Q: The target is a plasmid stabilization system protein from Actinomycetes, possibly just one domain of it: MSCEIELRPAALRALKRVDRQDQPRIQGAIALLAADPRPPGAKALQGCDALRIRVGDYRTIYTVQDNRLLVIVVTLGHRREVDR

The starting binder is an antibody Fv: VH: EVQLVESGGGLVQPKGSLKLSCAASGFTFSKQFMNWVRQAPGKGLEWVARIESKTNNYVTYYADSVKDRFTISRDDSQSMLYLQMNNLKTEDTAMYYCVRSPRAYWGQGTSVTVSS VL: DIQMTQSPASLSASVGETVTITCRASGNIWLSLAWFQQKQGKSPQLLVYNANNLADGVPSRFSGSGSGTQYSLKINSLQPEDFGSYYCQHNVVLPRTFGGGTKLEIK

Co-folded model of the target and the binder:
Amino acid sequence: MSCEIELRPAALRALKRVDRQDQPRIQGAIALLAADPRPPGAKALQGCDALRIRVGDYRTIYTVQDNRLLVIVVTLGHRREVDR
Amino acid sequence: EVQLVESGGGLVQPKGSLKLSCAASGFTFSKQFMNWVRQAPGKGLEWVARIESKTNNYVTYYADSVKDRFTISRDDSQSMLYLQMNNLKTEDTAMYYCVRSPRAYWGQGTSVTVSS
Amino acid sequence: DIQMTQSPASLSASVGETVTITCRASGNIWLSLAWFQQKQGKSPQLLVYNANNLADGVPSRFSGSGSGTQYSLKINSLQPEDFGSYYCQHNVVLPRTFGGGTKLEIK
């Protein structure tokens, strides 16, 4: 059973900034969350119900809804921007 | 068995009000997002409003065409979804569907006609 | 805001044919797309979610595909029960929009 994937507007805006060459890898990683919303490397964020997964230089922030059938991608960030 | 049963539709004059209800059964209503979607006669589907689950603080969203006129609400203890429709316009004439998400399931709909 | 453009608006086909219906999004929706079937006089039913996942009970002759802004629903070997209207919808939270629909009629 796969979860449905839904994008928040912030995630959609952040995804527009992903280089075209990286898009298939990011899309593939998001698609894999549908099949396994807690894959190896997923880490809970402190102080909230969100999780993150790293794909290359990007971090994807998402939640798994209580119904266990929906994953909401909340946002995505570039690792180098966070390290500043 | 999943069921969504809409009620409360009818004929109403422009600028009038109407409240739609949807009774849900066969699933854990409190954990699902709920939507209203409408379909004008002979036309396509138009999303109207959404209310999220309790853990998402019941956040609501509206299509621009209905914002400030329609209010979506839910009662998890009774497994009911509502749509309060105020200041109705002829373009609001449609079949109104109660829709669960994820794993979308649609009720049979209730008909609203706004006509003088 | 993401707008969905669905084509064709109507399509005539015979039982046994293969048809393809297309949706274009005004921006990349990252596979967050669903397909619905609405038979005459009935409410819509989910066919496909996440662009290419079949909903439970949907026959394997239905398949979804696409990426970025271009998505398709393919129906192999049409059956009499497949005639009706088809709609796509993006699964970005706001505003959620449907394509204009495709009416699939028997030739």
């Amino acid at each position: 059973m796969s979860c449905e994937i839904e994008l928040r507007p912030a995630a959609l805006r952040a995804l527009k900034r992903v280089d075209r060459q990286d898009q298939p890898r990011i899309q593939g990683a998001i698609a894999l969350l549908a099949a396994d919303p807690r894959p190896p490397g997923a880490k809970a964020l402190q102080g909230c119900d969100a999780l993150r997964i790293r794909v290359g230089d990007y971090r994807t922030i998402y939640t798994v809804q209580d119904n266990r059938l929906l994953v909401i991608v909340v946002t995505l960030g570039h690792r180098r921007e966070v390290d500043r | 068995e999943v069921q969504l049963v809409e009620s409360g539709g009818g004929l109403v004059q422009p600028k009038g009000s109407l409240k739609l209800s949807c009774a849900a059964s066969g699933f854990t209503f409190s954990k699902q997002f709920m939507n209203w979607v409408r379909q004008a006669p002979g036309k396509g589907l138009e999303w109207v409003a959404r209310i999220e689950s309790k853990t998402n603080n019941y956040v609501t969203y509206y299509a621009d065409s209905v914002k400030d006129r329609f209010t979506i609400s839910r009662d998890d203890s009774q497994s009911m979804l509502y749509l309060q429709m105020n200041n109705l316009k002829t373009e609001d004439t449609a079949m109104y569907y109660c829709v669960r998400s994820p794993r979308a399931y649609w009720g049979q709909g209730t008909s609203v006609t706004v006509s003088s | 805001d993401i707008q969905m453009t669905q084509s064709p608006a109507s399509l005539s086909a015979s039982v046994g044919e293969t048809v393809t219906i297309t949706c274009r999004a005004s921006g990349n929706i990252w596979l967050s797309l669903a397909w619905f079937q609405q038979k005459q006089g009935k409410s819509p039913q989910l066919l496909v979610y996440n662009a290419n996942n079949l909903a439970d009970g949907v026959p394997s002759r239905f398949s979804g595909s696409g990426s970025g802004t271009q998505y398709s629903l393919k129906i192999n070997s049409l059956q009499p029960e497949d005639f009706g209207s088809y709609y796509c919808q993006h699964n970005v939270v706001l505003p959620r929009t449907f394509g204009g629909g495709t009416k699939l009629e028997i030739k």

Where do they meet?

A: The Fv covers the target's N-terminal strand around E4 to L7, helical residues including L12, L15 and Q27, and the stretch from Q65 to I72. All structures and binding effects here are computed, not measured. Numbering is sequential along each chain. Binder residues are marked VH or VL, and unmarked residues are the target's. Each mutant is compared with the template, the best design so far.

Q: VL S32 in CDR-L1 grazes I5 and L7, while VL L94 in CDR-L3 has no steady contact. Could VL S32W + VL L94I cost the binder some of its grip?

A: Yes, the predicted grip loosens. VL W32 packs against I5, L7 and I30, but VL W30 and VL V92 both lose L7. The large ring may crowd its neighbours, though the two mutations are not separated.

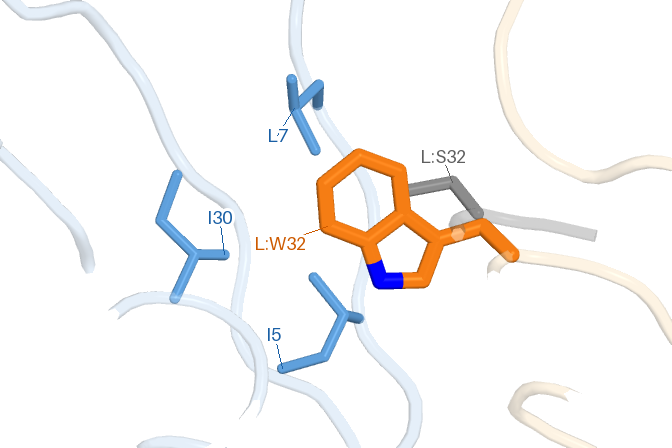
VL S32W beside I5, L7 and I30, with the old side chain gray, the new one orange and target residues blue. These views use one predicted model apiece and draw its polar contacts as dashes; the text follows the consensus of the predictions, so the two can differ.

Q: VH S53 in CDR-H2 has no lasting hold on the target. Does VH S53N leave binding intact?

A: No, it impairs predicted binding. The asparagine only brushes Q65 and D66. Elsewhere, VH R103 gains a salt bridge to E4 and VL W30 loses L7, which offers no clear explanation.

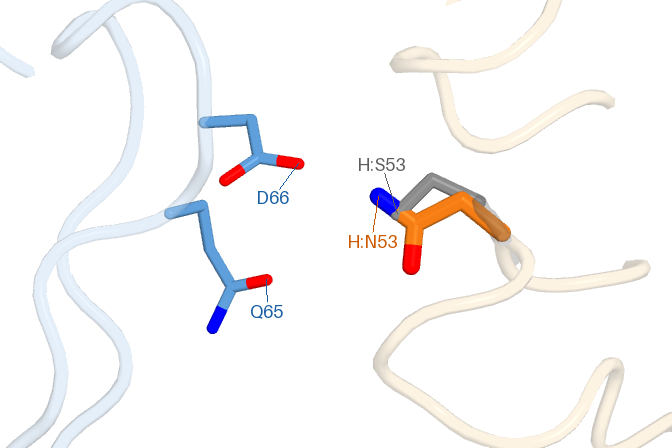
VH S53N with target Q65 and D66.

Q: VL W30 lies against L7, L15, Q23 and Q27. How does VL W30F alter the way the binder recognises the target?

A: Predicted recognition is about unchanged. Phenylalanine gives up Q23 but keeps the other contacts, so a smaller aromatic ring seems enough for this partly hydrophobic patch.

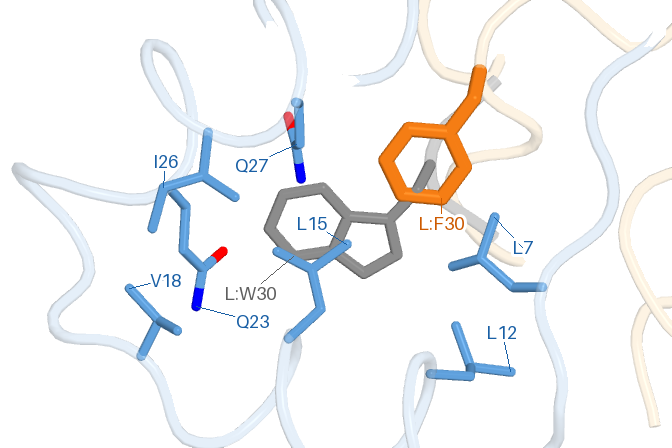
VL W30F with target L7, L15, Q23 and Q27.

Q: VL L31 rests on Q27. In CDR-L2, VL N50 hydrogen-bonds to the backbone of C3 and I5 and packs on E4 and I5, while VL D56 skims M1. Could VL L31R + VL N50I + VL D56Y weaken the grip?

A: No, the modelled grip stays much as before. VL R31 and VL Y56 make no steady contact, and VL I50 lies against S2, C3 and E4. Its packing may compensate for the lost hydrogen bonds.

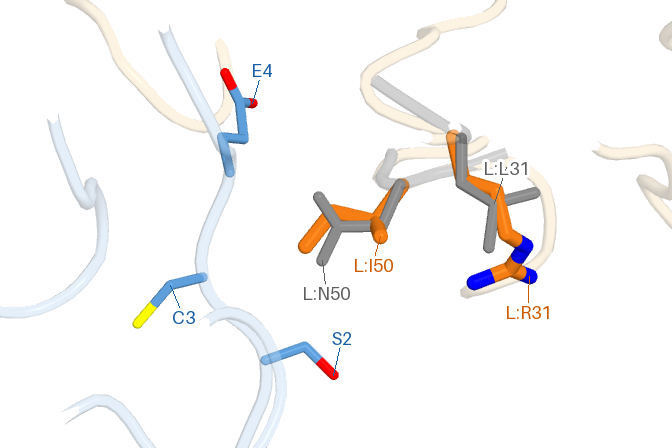
VL N50I and VL L31R with target S2, C3 and E4, the old binder overlaid on the new pose.

Q: VH A104 in CDR-H3 just reaches E4. Does VH A104V leave binding intact?

A: Yes, predicted binding is essentially untouched. Valine also only grazes E4, suggesting that the added bulk finds little to pack against.

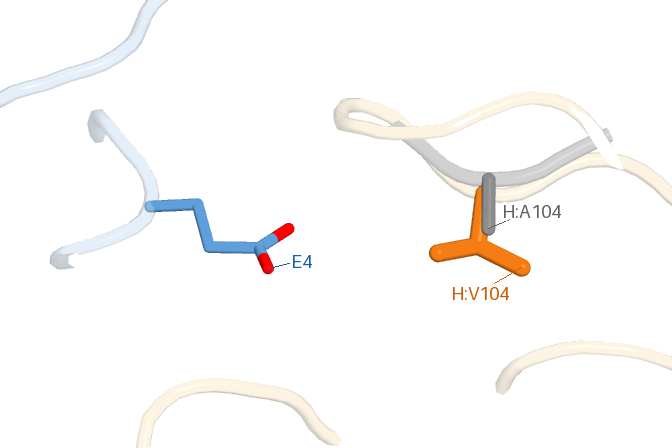
VH A104V next to target E4.

Q: The framework residue VL Y49 packs against S2 and E4 and hydrogen-bonds to the S2 backbone. How does VL Y49G affect recognition?

A: Predicted recognition worsens sharply, and the template stays. Glycine makes no steady contact. Removing the ring probably takes away a platform for the target's N-terminus.

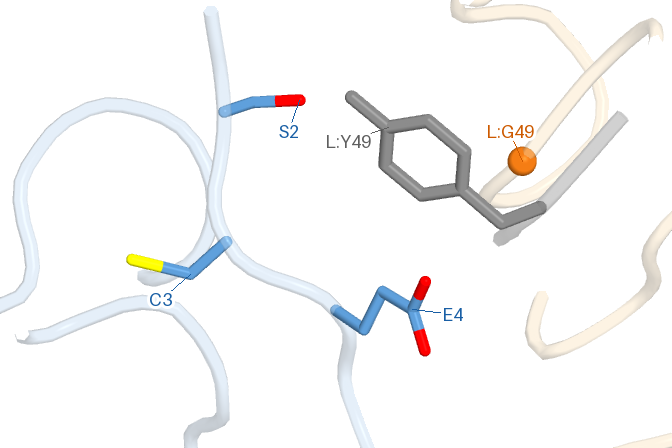
VL Y49G with target S2, C3 and E4.

Q: VH Q32 in CDR-H1 hydrogen-bonds to N67. VL N91 in CDR-L3 bonds to the I5 backbone and touches E6. Could VH Q32Y + VL N91R cost some grip?

A: No, the predicted grip tightens, and this mutant becomes the template. VL R91 forms a salt bridge with E4, while VH Y32 only brushes N67. Pairing a positive charge with the acidic strand is a plausible reason, but neither mutation is tested alone.

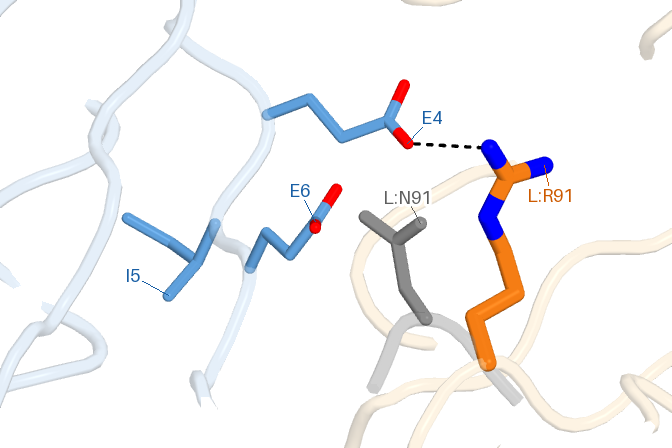
VL N91R with target E4, I5 and E6.

Q: VH Y32 now grazes N67, and VH T55 in CDR-H2 grazes Q65. Does VH Y32R + VH T55D leave binding intact?

A: No, predicted binding suffers badly. VH R32 forms a salt bridge with D66, and VH D55 holds nothing. VL packing against Q27, E4 and L12 is lost, so the new charges may shift the Fv unfavourably.

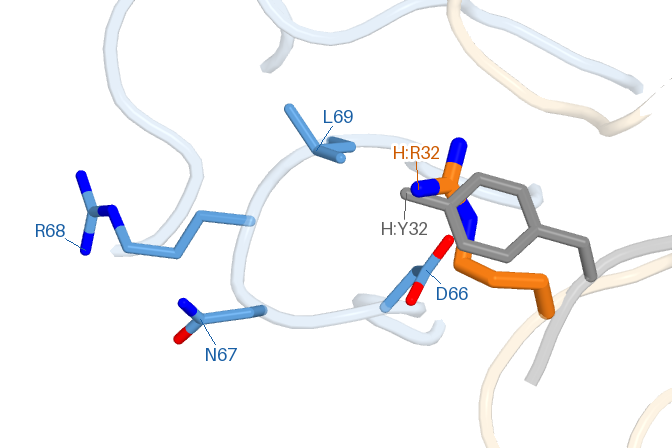
VH Y32R with target D66, N67 and R68.

Q: VL Y49 still packs against S2 and E4 and bonds to the S2 backbone. How does VL Y49F alter recognition?

A: Predicted recognition improves, and the mutation joins the template. Phenylalanine keeps the packing without the hydrogen bond, and the VH R103 backbone gains a bond to E4. Taken with the glycine result, this suggests that the ring matters and the hydroxyl is dispensable.

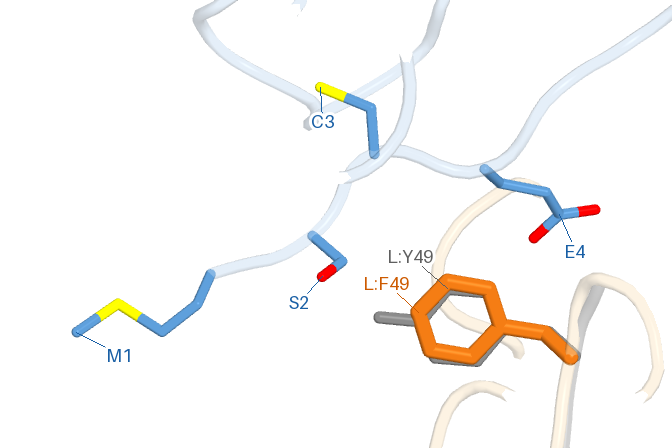
VL Y49F with target M1, S2 and E4.

Q: VH F33 in CDR-H1 now leans on R68. In CDR-H3, VH S101 has no steady contact, while VH R103 packs on L69 and bonds to E4 through its backbone. Could VH F33V + VH S101A + VH R103H loosen the grip?

A: No, the computed grip tightens, and all three are carried forward. VH H103 keeps those contacts, adds packing on M1 and E4, and bonds to the S2 backbone. VH V33 hardly reaches R68, and VH A101 holds nothing. VL F49 and VL D56 also engage M1. In CDR-H2, like-charge encounters with E6 and R8 disappear, along with a salt bridge to E6. A snugger fit around the N-terminus may explain the gain, though no single mutation can be credited.

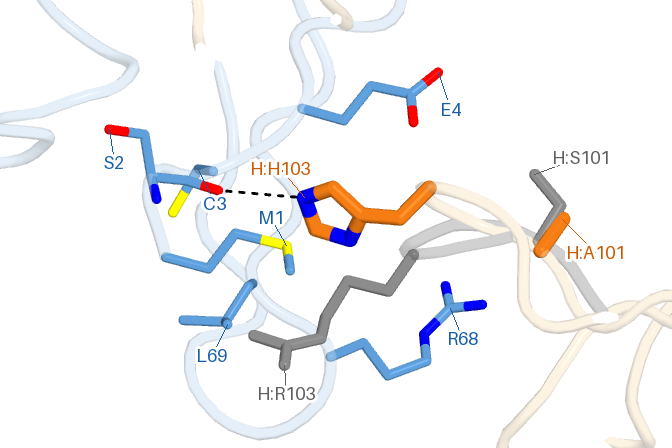
VH R103H and VH S101A with target M1, S2, E4 and L69.

Q: VH H103 now engages M1, S2, E4 and L69, and VL L31 rests on Q27. Does VH H103Y + VL L31S leave binding intact?

A: No, a large loss is predicted. VH Y103 retains only the bond to the S2 backbone, and VL S31 scarcely meets Q27. Tyrosine may be too long to sit where histidine does, though the serine could contribute.

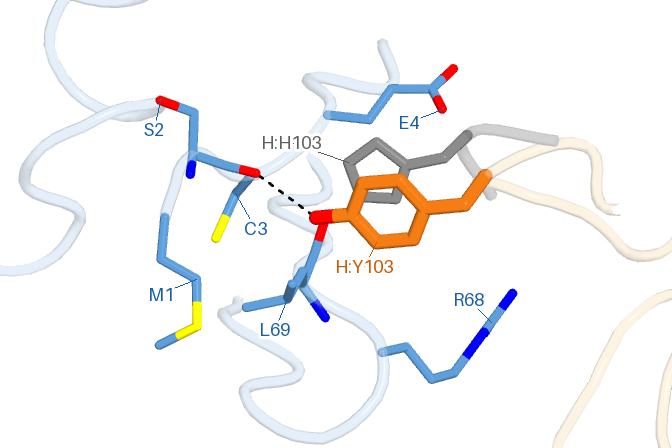
VH H103Y with target M1, S2, E4 and L69.

Q: VH Y32 now bonds to the N67 backbone and packs against R68. VL A55 in CDR-L2 skims M1. How does VH Y32K + VL A55L change recognition?

A: Predicted recognition is far worse. VH K32 keeps the bond but loses R68. VL L55 packs on M1, while VL F49 and VL D56 lose contacts there. Leucine may displace M1, or lysine may sit poorly beside the positive R68.

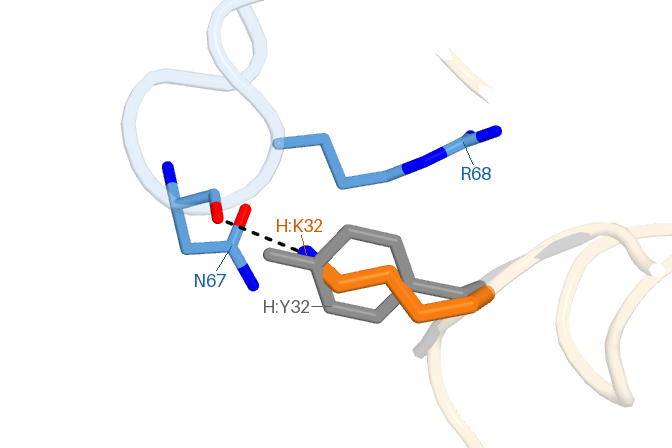
VH Y32K with target N67 and R68.

Q: VH K31 in CDR-H1 bonds to R68 through its backbone. Could VH K31D cost some grip?

A: No, the predicted grip stays about as before, so the template is kept. Aspartate preserves that bond and adds one to N67. The charge reversal probably matters little because the existing contact comes from the main chain.

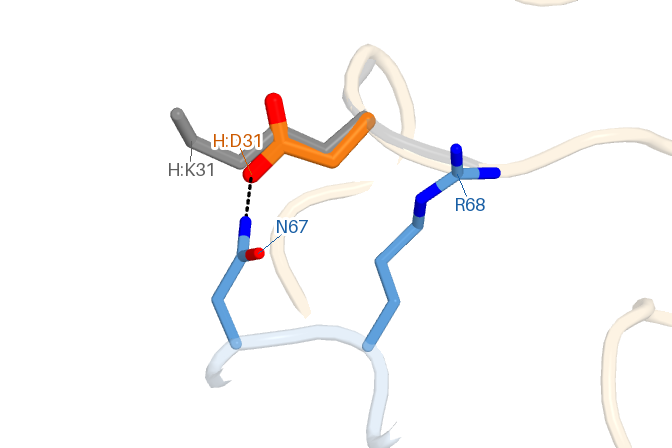
VH K31D with target N67 and R68.

Q: With VH Y32 holding the N67 backbone and lying against R68, does VH Y32N leave binding intact?

A: Yes, it is essentially untouched in the prediction. Asparagine hydrogen-bonds to R68 instead, so a small neutral polar residue can apparently stand in for the ring.

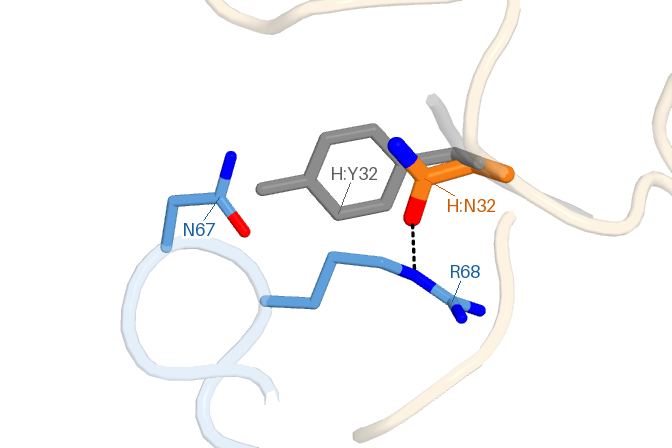
VH Y32N with target N67 and R68.

Q: VH H103 contacts M1, S2, E4 and L69, and VL W30 now spans L7, L12, L15, K16, Q23 and Q27. How does VH H103R + VL W30F alter recognition?

A: Predicted recognition worsens. Arginine keeps the hydrogen bonds and L69 but no longer packs on M1 or E4, and phenylalanine loses Q23. Since VL W30F alone is neutral on the starting design, losing the histidine is the likelier cause, although the template differs here.

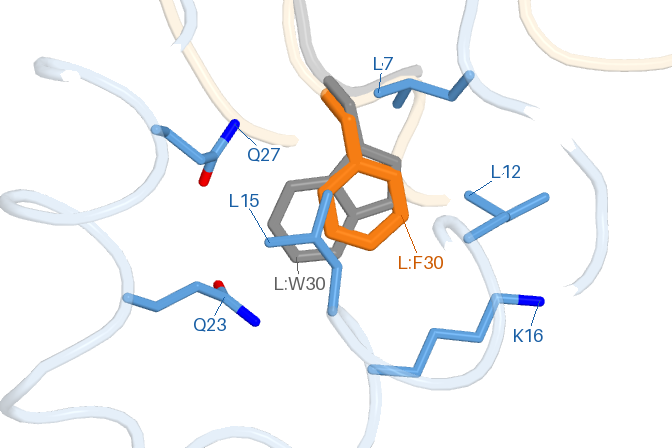
VL W30F with target L7, L12, L15, K16, Q23 and Q27.

Q: VL L31 packs against Q27. Could VL L31M weaken the grip?

A: No, the modelled grip is much the same. Methionine, another medium-sized hydrophobic residue, makes the same contact. The VL W30 backbone gains a bond to Q27 with no evident benefit.

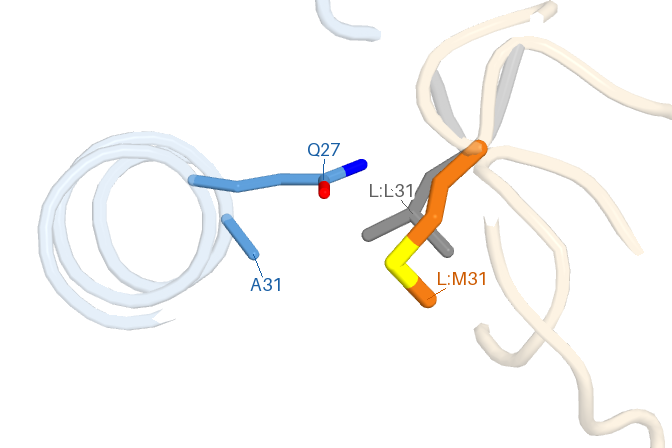
VL L31M with target Q27 and A31.

Q: VL D56 packs on M1 and bonds to its backbone, while VL R91 packs on E4 and forms a salt bridge with it. Does VL D56N + VL R91A leave binding intact?

A: No, it impairs predicted binding. VL N56 keeps the packing without the bond, VL A91 has no steady contact, and VH H103 loses M1 and S2. Removing both charges seems to loosen the hold on the N-terminal segment, but their shares are unknown.

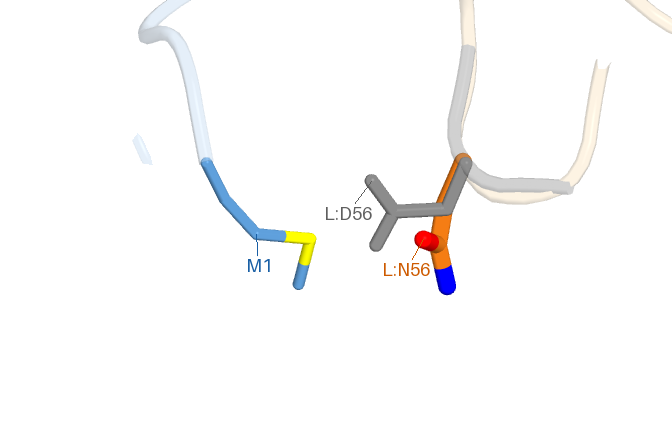
VL D56N next to target M1.

Q: VH Y32 contacts N67 and R68, VL N50 holds C3, E4 and I5, and VL N53 in CDR-L2 brushes S2 and A34. How does VH Y32E + VL N50S + VL N53H affect recognition?

A: Predicted recognition falls steeply. VH E32 forms a salt bridge with R68 and VL H53 packs on A34, but VL S50 only grazes the strand, and VH K31 and VH P102 lose R68. Serine may be too small to supply either asparagine's bonds or isoleucine's packing, though any of the three mutations could be responsible.

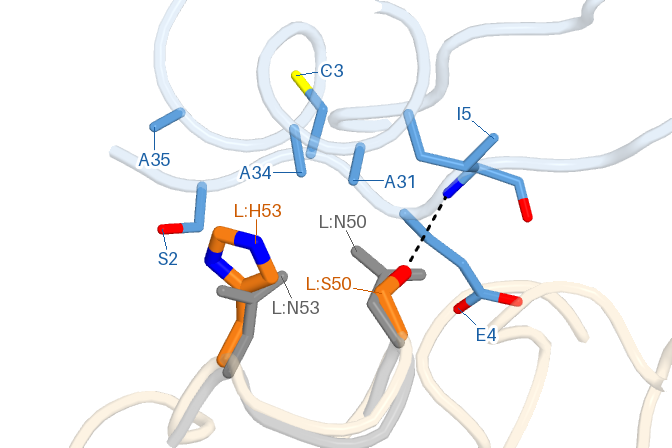
VL N50S and VL N53H with target C3, E4, I5 and A34.

Q: Which design comes out best overall?

A: The one carrying VH Q32Y + VH F33V + VH S101A + VH R103H + VL Y49F + VL N91R. It is predicted to bind far better than the start, with a confidently modelled interface.

Its sequence is: VH: EVQLVESGGGLVQPKGSLKLSCAASGFTFSKYVMNWVRQAPGKGLEWVARIESKTNNYVTYYADSVKDRFTISRDDSQSMLYLQMNNLKTEDTAMYYCVRAPHAYWGQGTSVTVSS VL: DIQMTQSPASLSASVGETVTITCRASGNIWLSLAWFQQKQGKSPQLLVFNANNLADGVPSRFSGSGSGTQYSLKINSLQPEDFGSYYCQHRVVLPRTFGGGTKLEIK

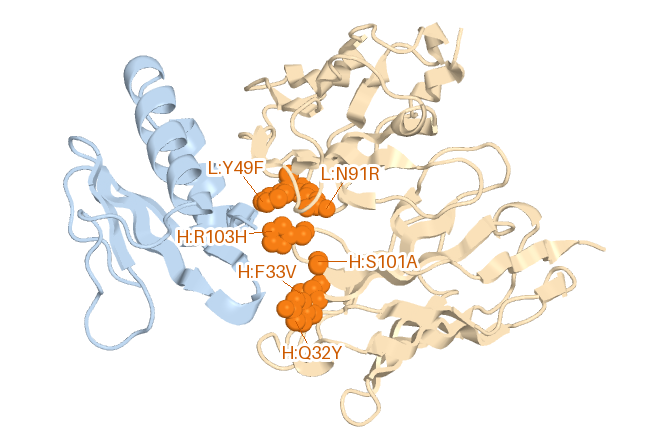
The final complex, with the target pale blue, the binder pale orange and side chains that differ from the start as orange spheres.

Q: What does this target want from a binder?

A: The predictions favor a close fit around M1 to E6. That means an aromatic ring at VL 49, preferably phenylalanine, and, on evidence from combined mutations, histidine at VH 103, arginine at VL 91 facing E4, and aspartate at VL 56 by M1. VL N50 bonds to the strand's backbone, VL R96 pairs with E6, and VH P102 packs against E4, R68 and L70. On the helices, either tryptophan or phenylalanine can serve at VL 30, and leucine or methionine at VL 31. Near N67 and R68, neutral tyrosine or asparagine suits VH 32.

The predictions argue against stripping the ring from VL 49 or putting asparagine at VH 53. They also caution against extra bulk at VL 32 or VL 55, tyrosine at VH 103, serine at VL 50 and a charge at VH 32, though these appear only alongside other mutations. A new contact, even a salt bridge, is no assurance of better predicted binding when established contacts are lost with it.